Nanobody designs against an Erwinia LprI-like protein

The target is the lysozyme inhibitor LprI-like N-terminal domain-containing protein from Erwinia.

Target sequence, possibly a single domain: MKKYHLMVTFLFAMFVSGTWASAKDNNLPCMGFSHTVEVSACMFDLAESKKEAYTKEYKVYLGTITTKEERPYDKVVIANLVREARKNWDIYNEKECRAEASIYEEDSYGFNDKYNSCLIKHYDERIKYYRENKF

Starting nanobody, numbered sequentially along the chain: EVQLVESGGGLVQPGGSLTLSCAASGFTVSDYFMAWYRQAPGKKRELVAAINSKGVIDYMDSVKGRFTISRDNAKNSVYLQMNSLRAEDTAVYYCARLNFGPGGSFSWGQGTLVTVSS

Predicted complex (target, then binder):
Amino acid sequence: MKKYHLMVTFLFAMFVSGTWASAKDNNLPCMGFSHTVEVSACMFDLAESKKEAYTKEYKVYLGTITTKEERPYDKVVIANLVREARKNWDIYNEKECRAEASIYEEDSYGFNDKYNSCLIKHYDERIKYYRENKF
Amino acid sequence: EVQLVESGGGLVQPGGSLTLSCAASGFTVSDYFMAWYRQAPGKKRELVAAINSKGVIDYMDSVKGRFTISRDNAKNSVYLQMNSLRAEDTAVYYCARLNFGPGGSFSWGQGTLVTVSS
């Protein structure tokens, strides 16, 4: 009886922590829906929201270069390269996420969810880069 | 030009039935993911039912068994048969063409009002 009580308490504490679920929860709000179409709609909306956030962070990042007054460096050259880097990154992002999704047939739930999951991850990583990188 | 025109909304008593119609133009409905959404006052627009280009159908739990989505390719139209209507089904119902993929967007109709009231 005491051995069983200790085992149950130990196992309960491990399950209550939810460590496994927390580590993989970035897209779980969308995965909480019971229907595939709700998941896909949620994933699309989340990817579009991340795209909006990414666009906002890019404008802030570019603005820190174009309006900086204190340092004599060629801010025109840097800003032009940053604009070109974004243009090329948008192409890269689309191509890579389409490639990852192409293990599924186009216009399937699988394709669309994989594509949008990839976009969400990439936008989050690019937002982090813009916030952290300094000139 | 893509157009979606909903019709068939109205006032109905609880337990009643309505059929909503969505006439599409500027594209072929069978090539796309088509859906019905609804928006109740003060709430966000929510998905109700969908039919994809391969005829795969999905329903939200709250309407499953009561609502039926269908497609008529000859009329380029999508329908929502609503049975056993409840007060919480009161909303503006929107037909949508969904593209969740690359370059995707949602196209919306103007909506049709369904009121379920005693």
């Amino acid at each position: 009886m005491k051995k069983y009580h200790l085992m149950v308490t130990f196992l309960f504490a491990m399950f209550v922590s939810g460590t496994w679920a927390s580590a993989k929860d970035n897209n779980l709000p969308c995965m909480g829906f019971s229907h595939t179409v709700e998941v896909s709609a949620c994933m699309f909306d989340l990817a579009e929201s991340k795209k909006e956030a990414y666009t906002k962070e890019y404008k802030v990042y570019l603005g820190t270069i174009t309006t900086k007054e204190e340092r004599p460096y060629d801010k025109v050259v840097i800003a032009n390269l940053v604009r070109e880097a974004r243009k090329n990154w948008d192409i890269y992002n689309e191509k890579e996420c389409r490639a990852e999704a192409s293990i599924y047939e186009e216009d399937s739930y699988g394709f669309n969810d994989k594509y949008n999951s990839c976009l969400i991850k990439h936008y989050d990583e690019r937002i982090k880069y813009y916030r952290e990188n300094k000139f | 030009e893509v157009q979606l025109v909903e019709s068939g909304g109205g006032l109905v008593q609880p337990g009643g039935s309505l059929t909503l119609s969505c006439a599409a133009s500027g594209f072929t409905v069978s090539d796309y993911f088509m859906a019905w959404y609804r928006q109740a006052p003060g709430k966000k627009r929510e998905l109700v039912a969908a039919i994809n280009s391969k005829g795969v159908i999905d329903y939200m739990d709250s309407v499953k068994g009561r609502f039926t989505i269908s497609r008529d390719n000859a009329k380029n139209s999508v329908y929502l048969q609503m049975n056993s209507l409840r007060a919480e089904d009161t909303a503006v119902y929107y037909c949508a063409r969904l593209n969740f993929g690359p370059g995707g967007s949602f196209s919306w109709g103007q909506g049709t009002l369904v009121t379920v009231s005693s």

All structures and binding effects described here are computed, and none is measured.

Design 1. F100L/P102Y alters the binder's CDR3. F100 lies against target S40, A41, F44 and N112 and hydrogen-bonds through its backbone to N116, while P102 rests on target R98, F111 and Y115. The pair is predicted to be highly damaging. The binder cannot be placed reliably, so there are no new contacts to read. Tyrosine may crowd the proline's site or relax the loop, but this design cannot separate the changes. The starting sequence remains the running best.

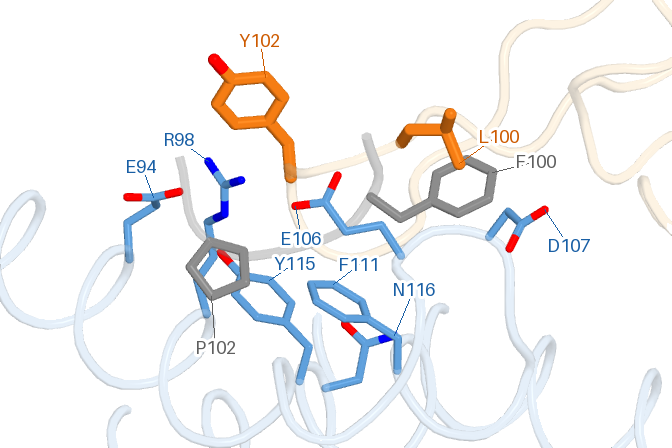
F100L/P102Y with target R98, F111, Y115 and N116; old side chains are gray, new ones orange and target residues blue. Only one of the repeated predictions is pictured each time, with dashes for its possible hydrogen bonds; only those that persist from model to model count as bonds in the text.

Design 2. F33I replaces a CDR1 ring that contacts target V37 and Y109. The change is predicted to be beneficial and becomes the running best. I33 keeps only the Y109 contact, binder F100 now also reaches Y109, and binder D58 loses its hydrogen bond to the target V37 backbone. A smaller hydrophobic side chain may let the loops settle more comfortably around the tyrosine.

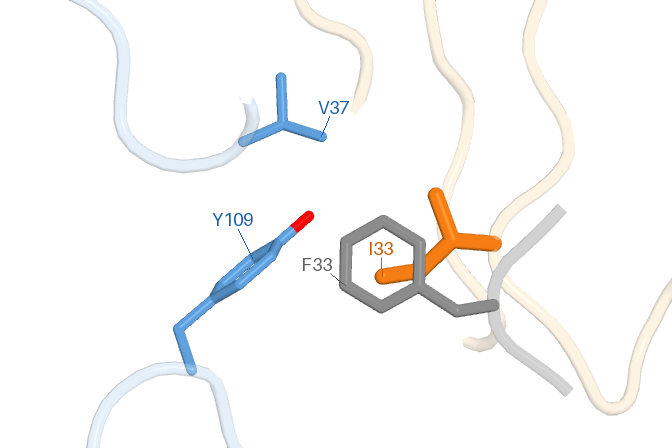
F33I beside target V37 and Y109.

Design 3. D58W changes a CDR2 aspartate that hydrogen-bonds to target H35 and leans on H35 and V37. The predicted effect is neutral. W58 gives up the hydrogen bond and lies against target V37 and E38, so its broad surface may offset the lost polar contact. The change is not kept.

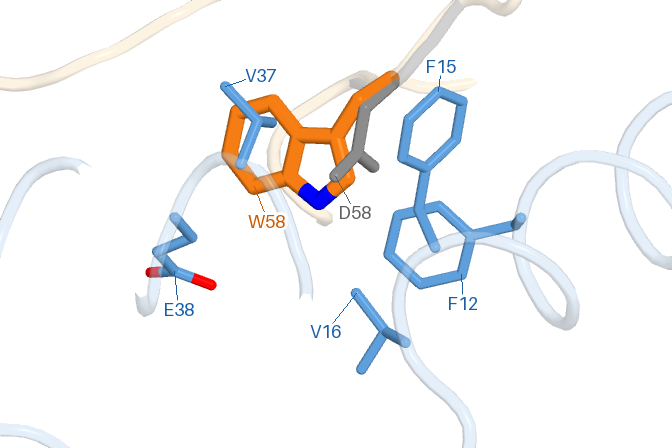
D58W with target V37 and E38, the old binder overlaid on the new pose.

Design 4. G101F/S105T enlarges two CDR3 residues. G101 grazes target F44, N112 and Y115, and S105 grazes F44. Together the changes are predicted to be strongly deleterious, and both are dropped. No dependable binding arrangement emerges. A ring in place of glycine could obstruct the loop's approach, though the threonine may also contribute.

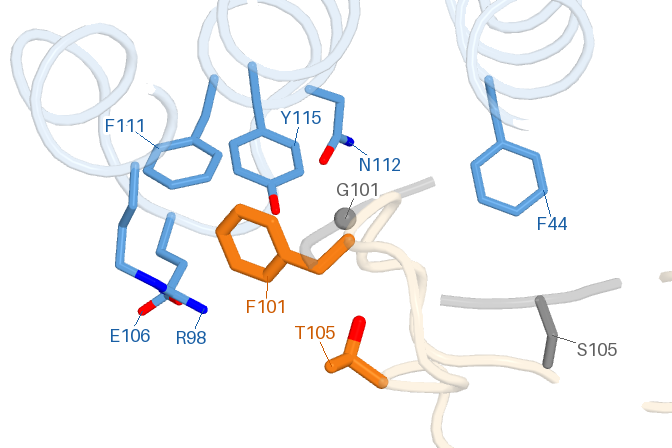
G101F/S105T with target F44, F111, N112 and Y115.

Design 5. N52W replaces a CDR2 asparagine in faint contact with target Y109. It is predicted to be damaging, and the running best stands. W52 reaches target V37 and Y109, but binder I33 and F100 both lose Y109, and binder D58 loses its hydrogen bond to target H35. The indole seems to make its contacts at its neighbours' expense.

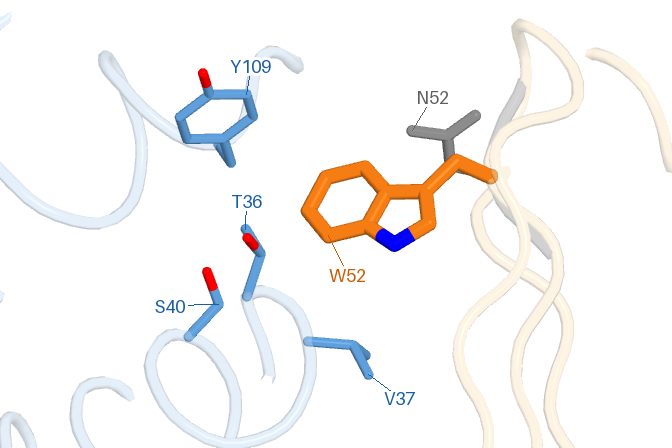
N52W with target T36, V37, S40 and Y109, the old binder overlaid on the new pose.

Design 6. D58L substitutes the binder aspartate that hydrogen-bonds to target H35 and touches V37. The change is predicted to be severely deleterious and is discarded. The binder's position becomes uncertain. Losing the charge and hydrogen bond is unlikely to be the whole cause, since tryptophan is tolerated here; leucine may lack the reach or shape to compensate.

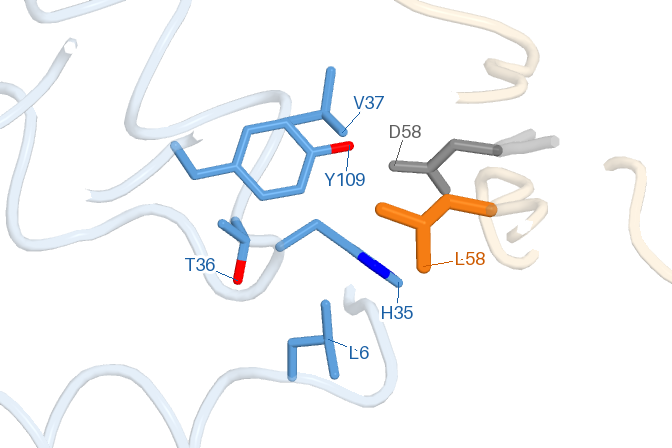
D58L with target H35, T36, V37 and Y109.

Design 7. N99T changes a CDR3 residue that only brushes target F44. It is predicted to be deleterious and is not carried forward. T99 brushes F44 in the same way, so the contacts do not explain the result. An effect of the branched side chain on loop shape is one possibility.

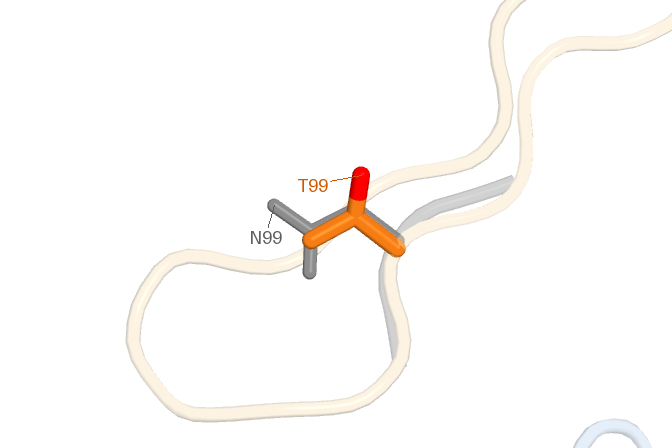
N99T, with no target residue near enough to draw.

Design 8. N52D puts a negative charge on the CDR2 residue at the fringe of target Y109. This is predicted to be advantageous, making F33I/N52D the running best. D52 has the same marginal contact, and no new interaction accounts for the gain. Because the two side chains are nearly equal in size, an electrostatic effect is plausible.

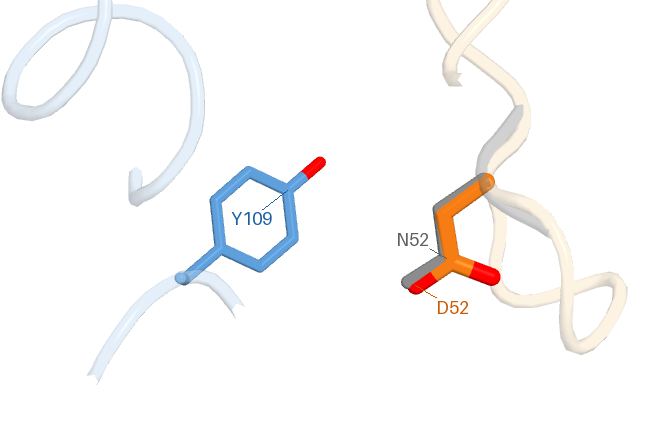
N52D with target Y109, the old binder overlaid on the new pose.

Design 9. D52F exchanges that aspartate, still just touching target Y109, for an aromatic ring. The change is predicted to be very damaging, so D52 stays. F52 meets target V37, while binder I33 and F100 lose target Y109 and binder M60 loses target E38. As with tryptophan, bulk here appears to disturb the surrounding interface.

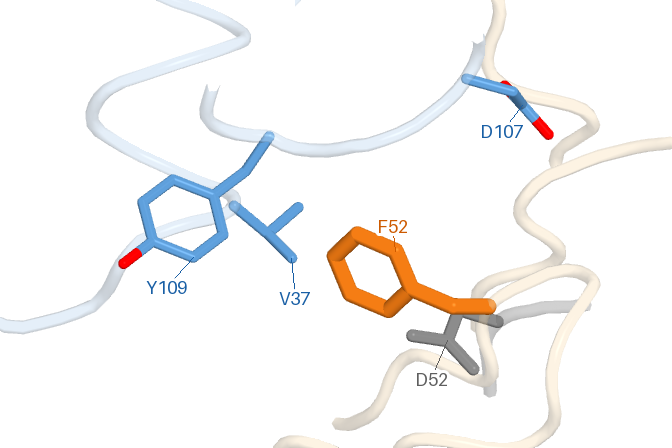
D52F with target V37, D107 and Y109.

Design 10. G104A adds a methyl group to a CDR3 glycine that skims target F44. It is predicted to be strongly deleterious and is set aside. A104 contacts F44 more fully, but the binder shifts. Binder D52 gains contact with target Y109, and binder D58 bonds to the target backbone at T36 and V37. Meanwhile binder M60, F100 and F106 lose target H35, Y109 and A41, respectively. Glycine probably permits a close approach or backbone turn that alanine hinders.

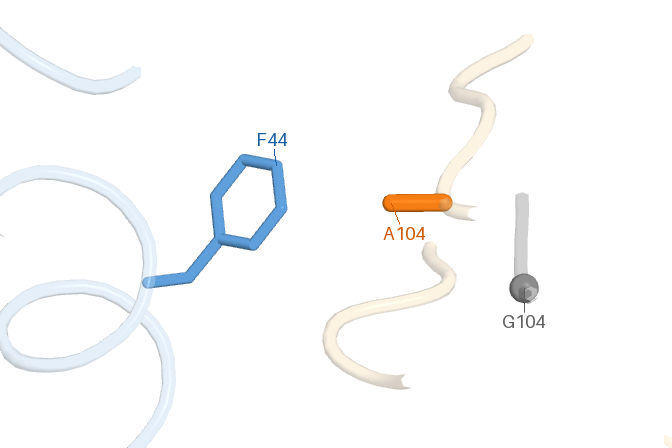
G104A beside target F44.

Design 11. D58W/F100M changes both CDR2 and CDR3. In the running best, D58 touches and hydrogen-bonds to target H35. F100 nestles among target V37, S40, A41, F44, Y109 and N112, with a backbone hydrogen bond to N116. The combination is predicted to be highly damaging and is not kept. The binder docks differently, with W58 against target H35, V37 and E38, and M100 only glancing off target F44, R98, F111, Y115 and N116. Since D58W alone is tolerated in design 3, suspicion falls on the flexible methionine, although that earlier design lacks N52D.

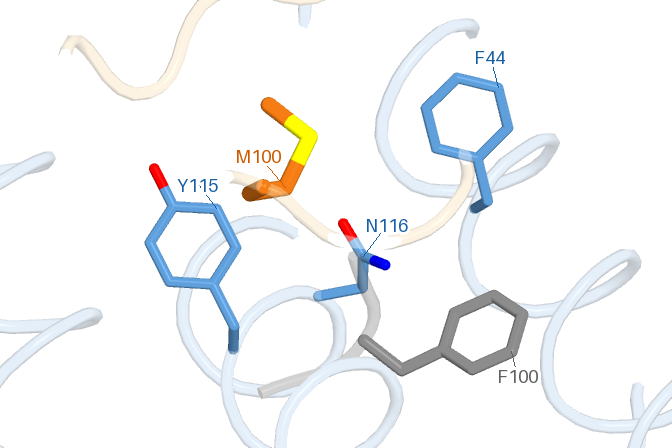
F100M with target F44, Y115 and N116, the old binder overlaid on the new pose.

Design 12. I33Y/D52N alters two binder residues near target Y109, which I33 contacts firmly and D52 lightly. The pair is predicted to be severely deleterious, leaving the running best unchanged. Y33 lies against target D107 and Y109 and hydrogen-bonds to their backbone, while N52 stays peripheral. Binder L47 gains target E38 and the binder Y59 backbone bonds to target H35, but binder F100 loses target Y109. Restoring a ring at 33 and asparagine at 52 probably undoes the earlier gains, despite the added hydrogen bonds.

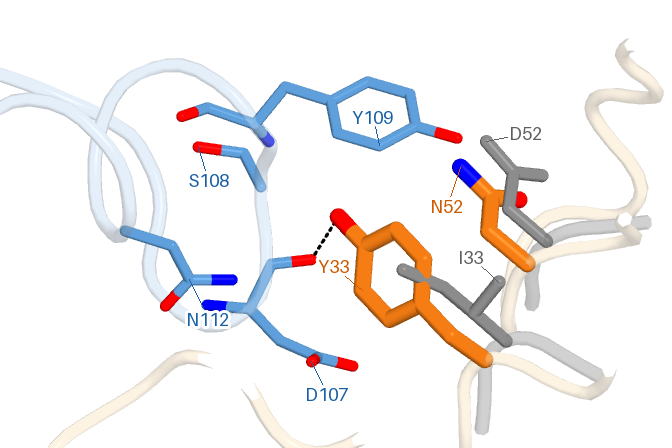
I33Y/D52N with target D107, S108, Y109 and N112.

Design 13. S105D/F106V changes neighbouring CDR3 residues: S105 brushes target F44, and F106 rests against target A41 and F44. The pair is predicted to be tolerated and is not adopted. D105 and V106 each make only slight contact with F44, and binder F100 loses target Y109. The ring at 106 seems dispensable, unless the aspartate masks its loss.

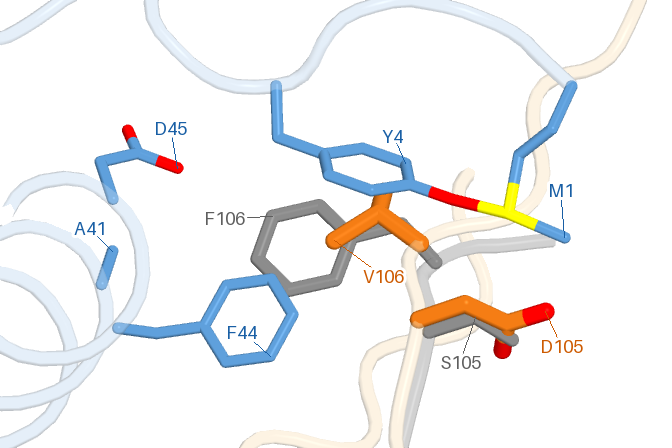
S105D/F106V with target A41, F44 and D45.

Design 14. D58Q/F106M replaces the binder aspartate bonded to target H35 and the binder ring lying on target A41 and F44. The combination is predicted to be beneficial, and both changes enter the running best. Q58 leaves H35, sits against target V37, and hydrogen-bonds to the T36 and V37 backbone and the T36 and Y109 side chains. M106 preserves the A41 and F44 contacts, while binder F100 loses target Y109. Glutamine's longer reach and its ability to both donate and accept hydrogen bonds may explain the gain, but neither change is tested alone.

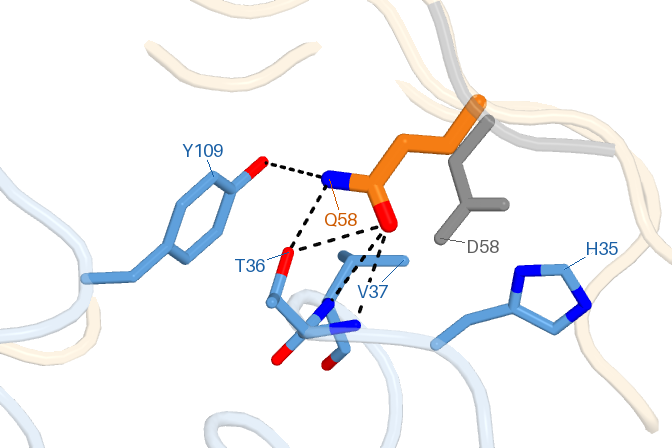
D58Q with target H35, T36, V37 and Y109.

Design 15. F100L changes the CDR3 residue that contacts target S40, A41, F44 and N112 and bonds through its backbone to N116. It is predicted to be neutral, and F100 is retained. L100 keeps all these interactions, and binder M106 gains contact with target D45. Leucine apparently fills the site adequately. This points to P102Y as the likelier problem in design 1, though the surrounding sequence now differs.

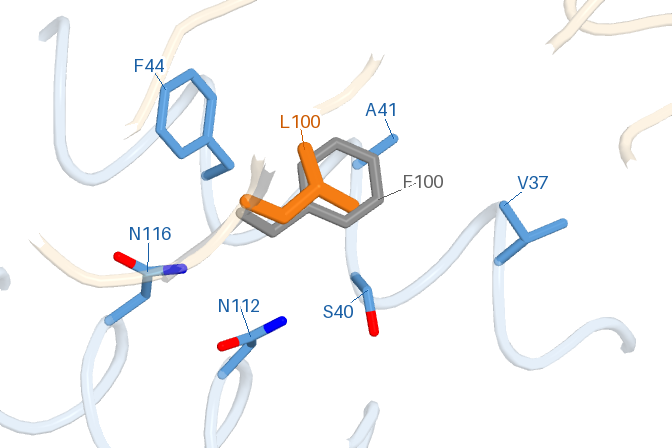
F100L with target S40, A41, F44, N112 and N116.

Design 16. M106R puts a positive charge where the binder methionine lies against target A41 and F44. The change is predicted to be tolerated, and the running best keeps M106. R106 trades those contacts for a salt bridge with target D45, apparently a roughly even exchange.

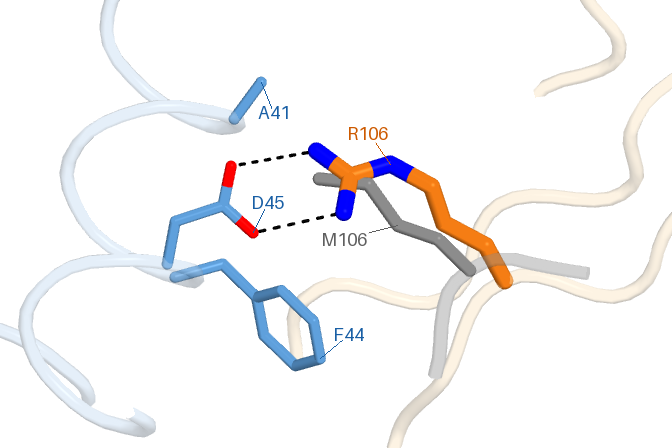
M106R with target A41, F44 and D45.

The overall best is design 14, carrying F33I/N52D/D58Q/F106M. It is predicted to bind far better than the starting nanobody, and its interface is modelled with confidence.

Final sequence: EVQLVESGGGLVQPGGSLTLSCAASGFTVSDYIMAWYRQAPGKKRELVAAIDSKGVIQYMDSVKGRFTISRDNAKNSVYLQMNSLRAEDTAVYYCARLNFGPGGSMSWGQGTLVTVSS

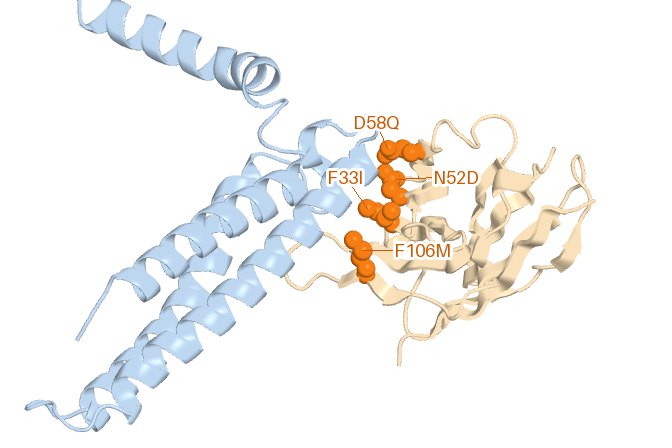
The whole final complex, with the target pale blue, the binder pale orange and side chains that differ from the start as orange spheres.

The predictions favor a binder whose CDR3 fits closely against the target's helices. Binder position 100 suits phenylalanine or leucine against target S40, A41, F44 and N112, with its backbone bonded to N116. The binder G101 backbone bonds to target N112, and binder P102 meets target R98, F111 and Y115. These two are best left in place, along with binder N99 and G104. Position 106 is more permissive, accepting either hydrophobic contact with target A41 and F44 or a salt bridge to D45.

Around target V37 and Y109, the predictions favor isoleucine at binder position 33, a small acidic residue at 52, and a hydrogen-bonding glutamine at 58, the last tested only alongside M106. Unvaried binder residues complete the interface: L47 and A50 on target V37, M60 on target H35 and E38, D61 bonded to target H35, and K54 paired with target E105. The changes to avoid are aromatic rings at 52, leucine at 58 and added bulk at CDR3 glycine 104, and probably also at 101 and 102. New contacts are predicted to be of little use when they displace those already holding the interface.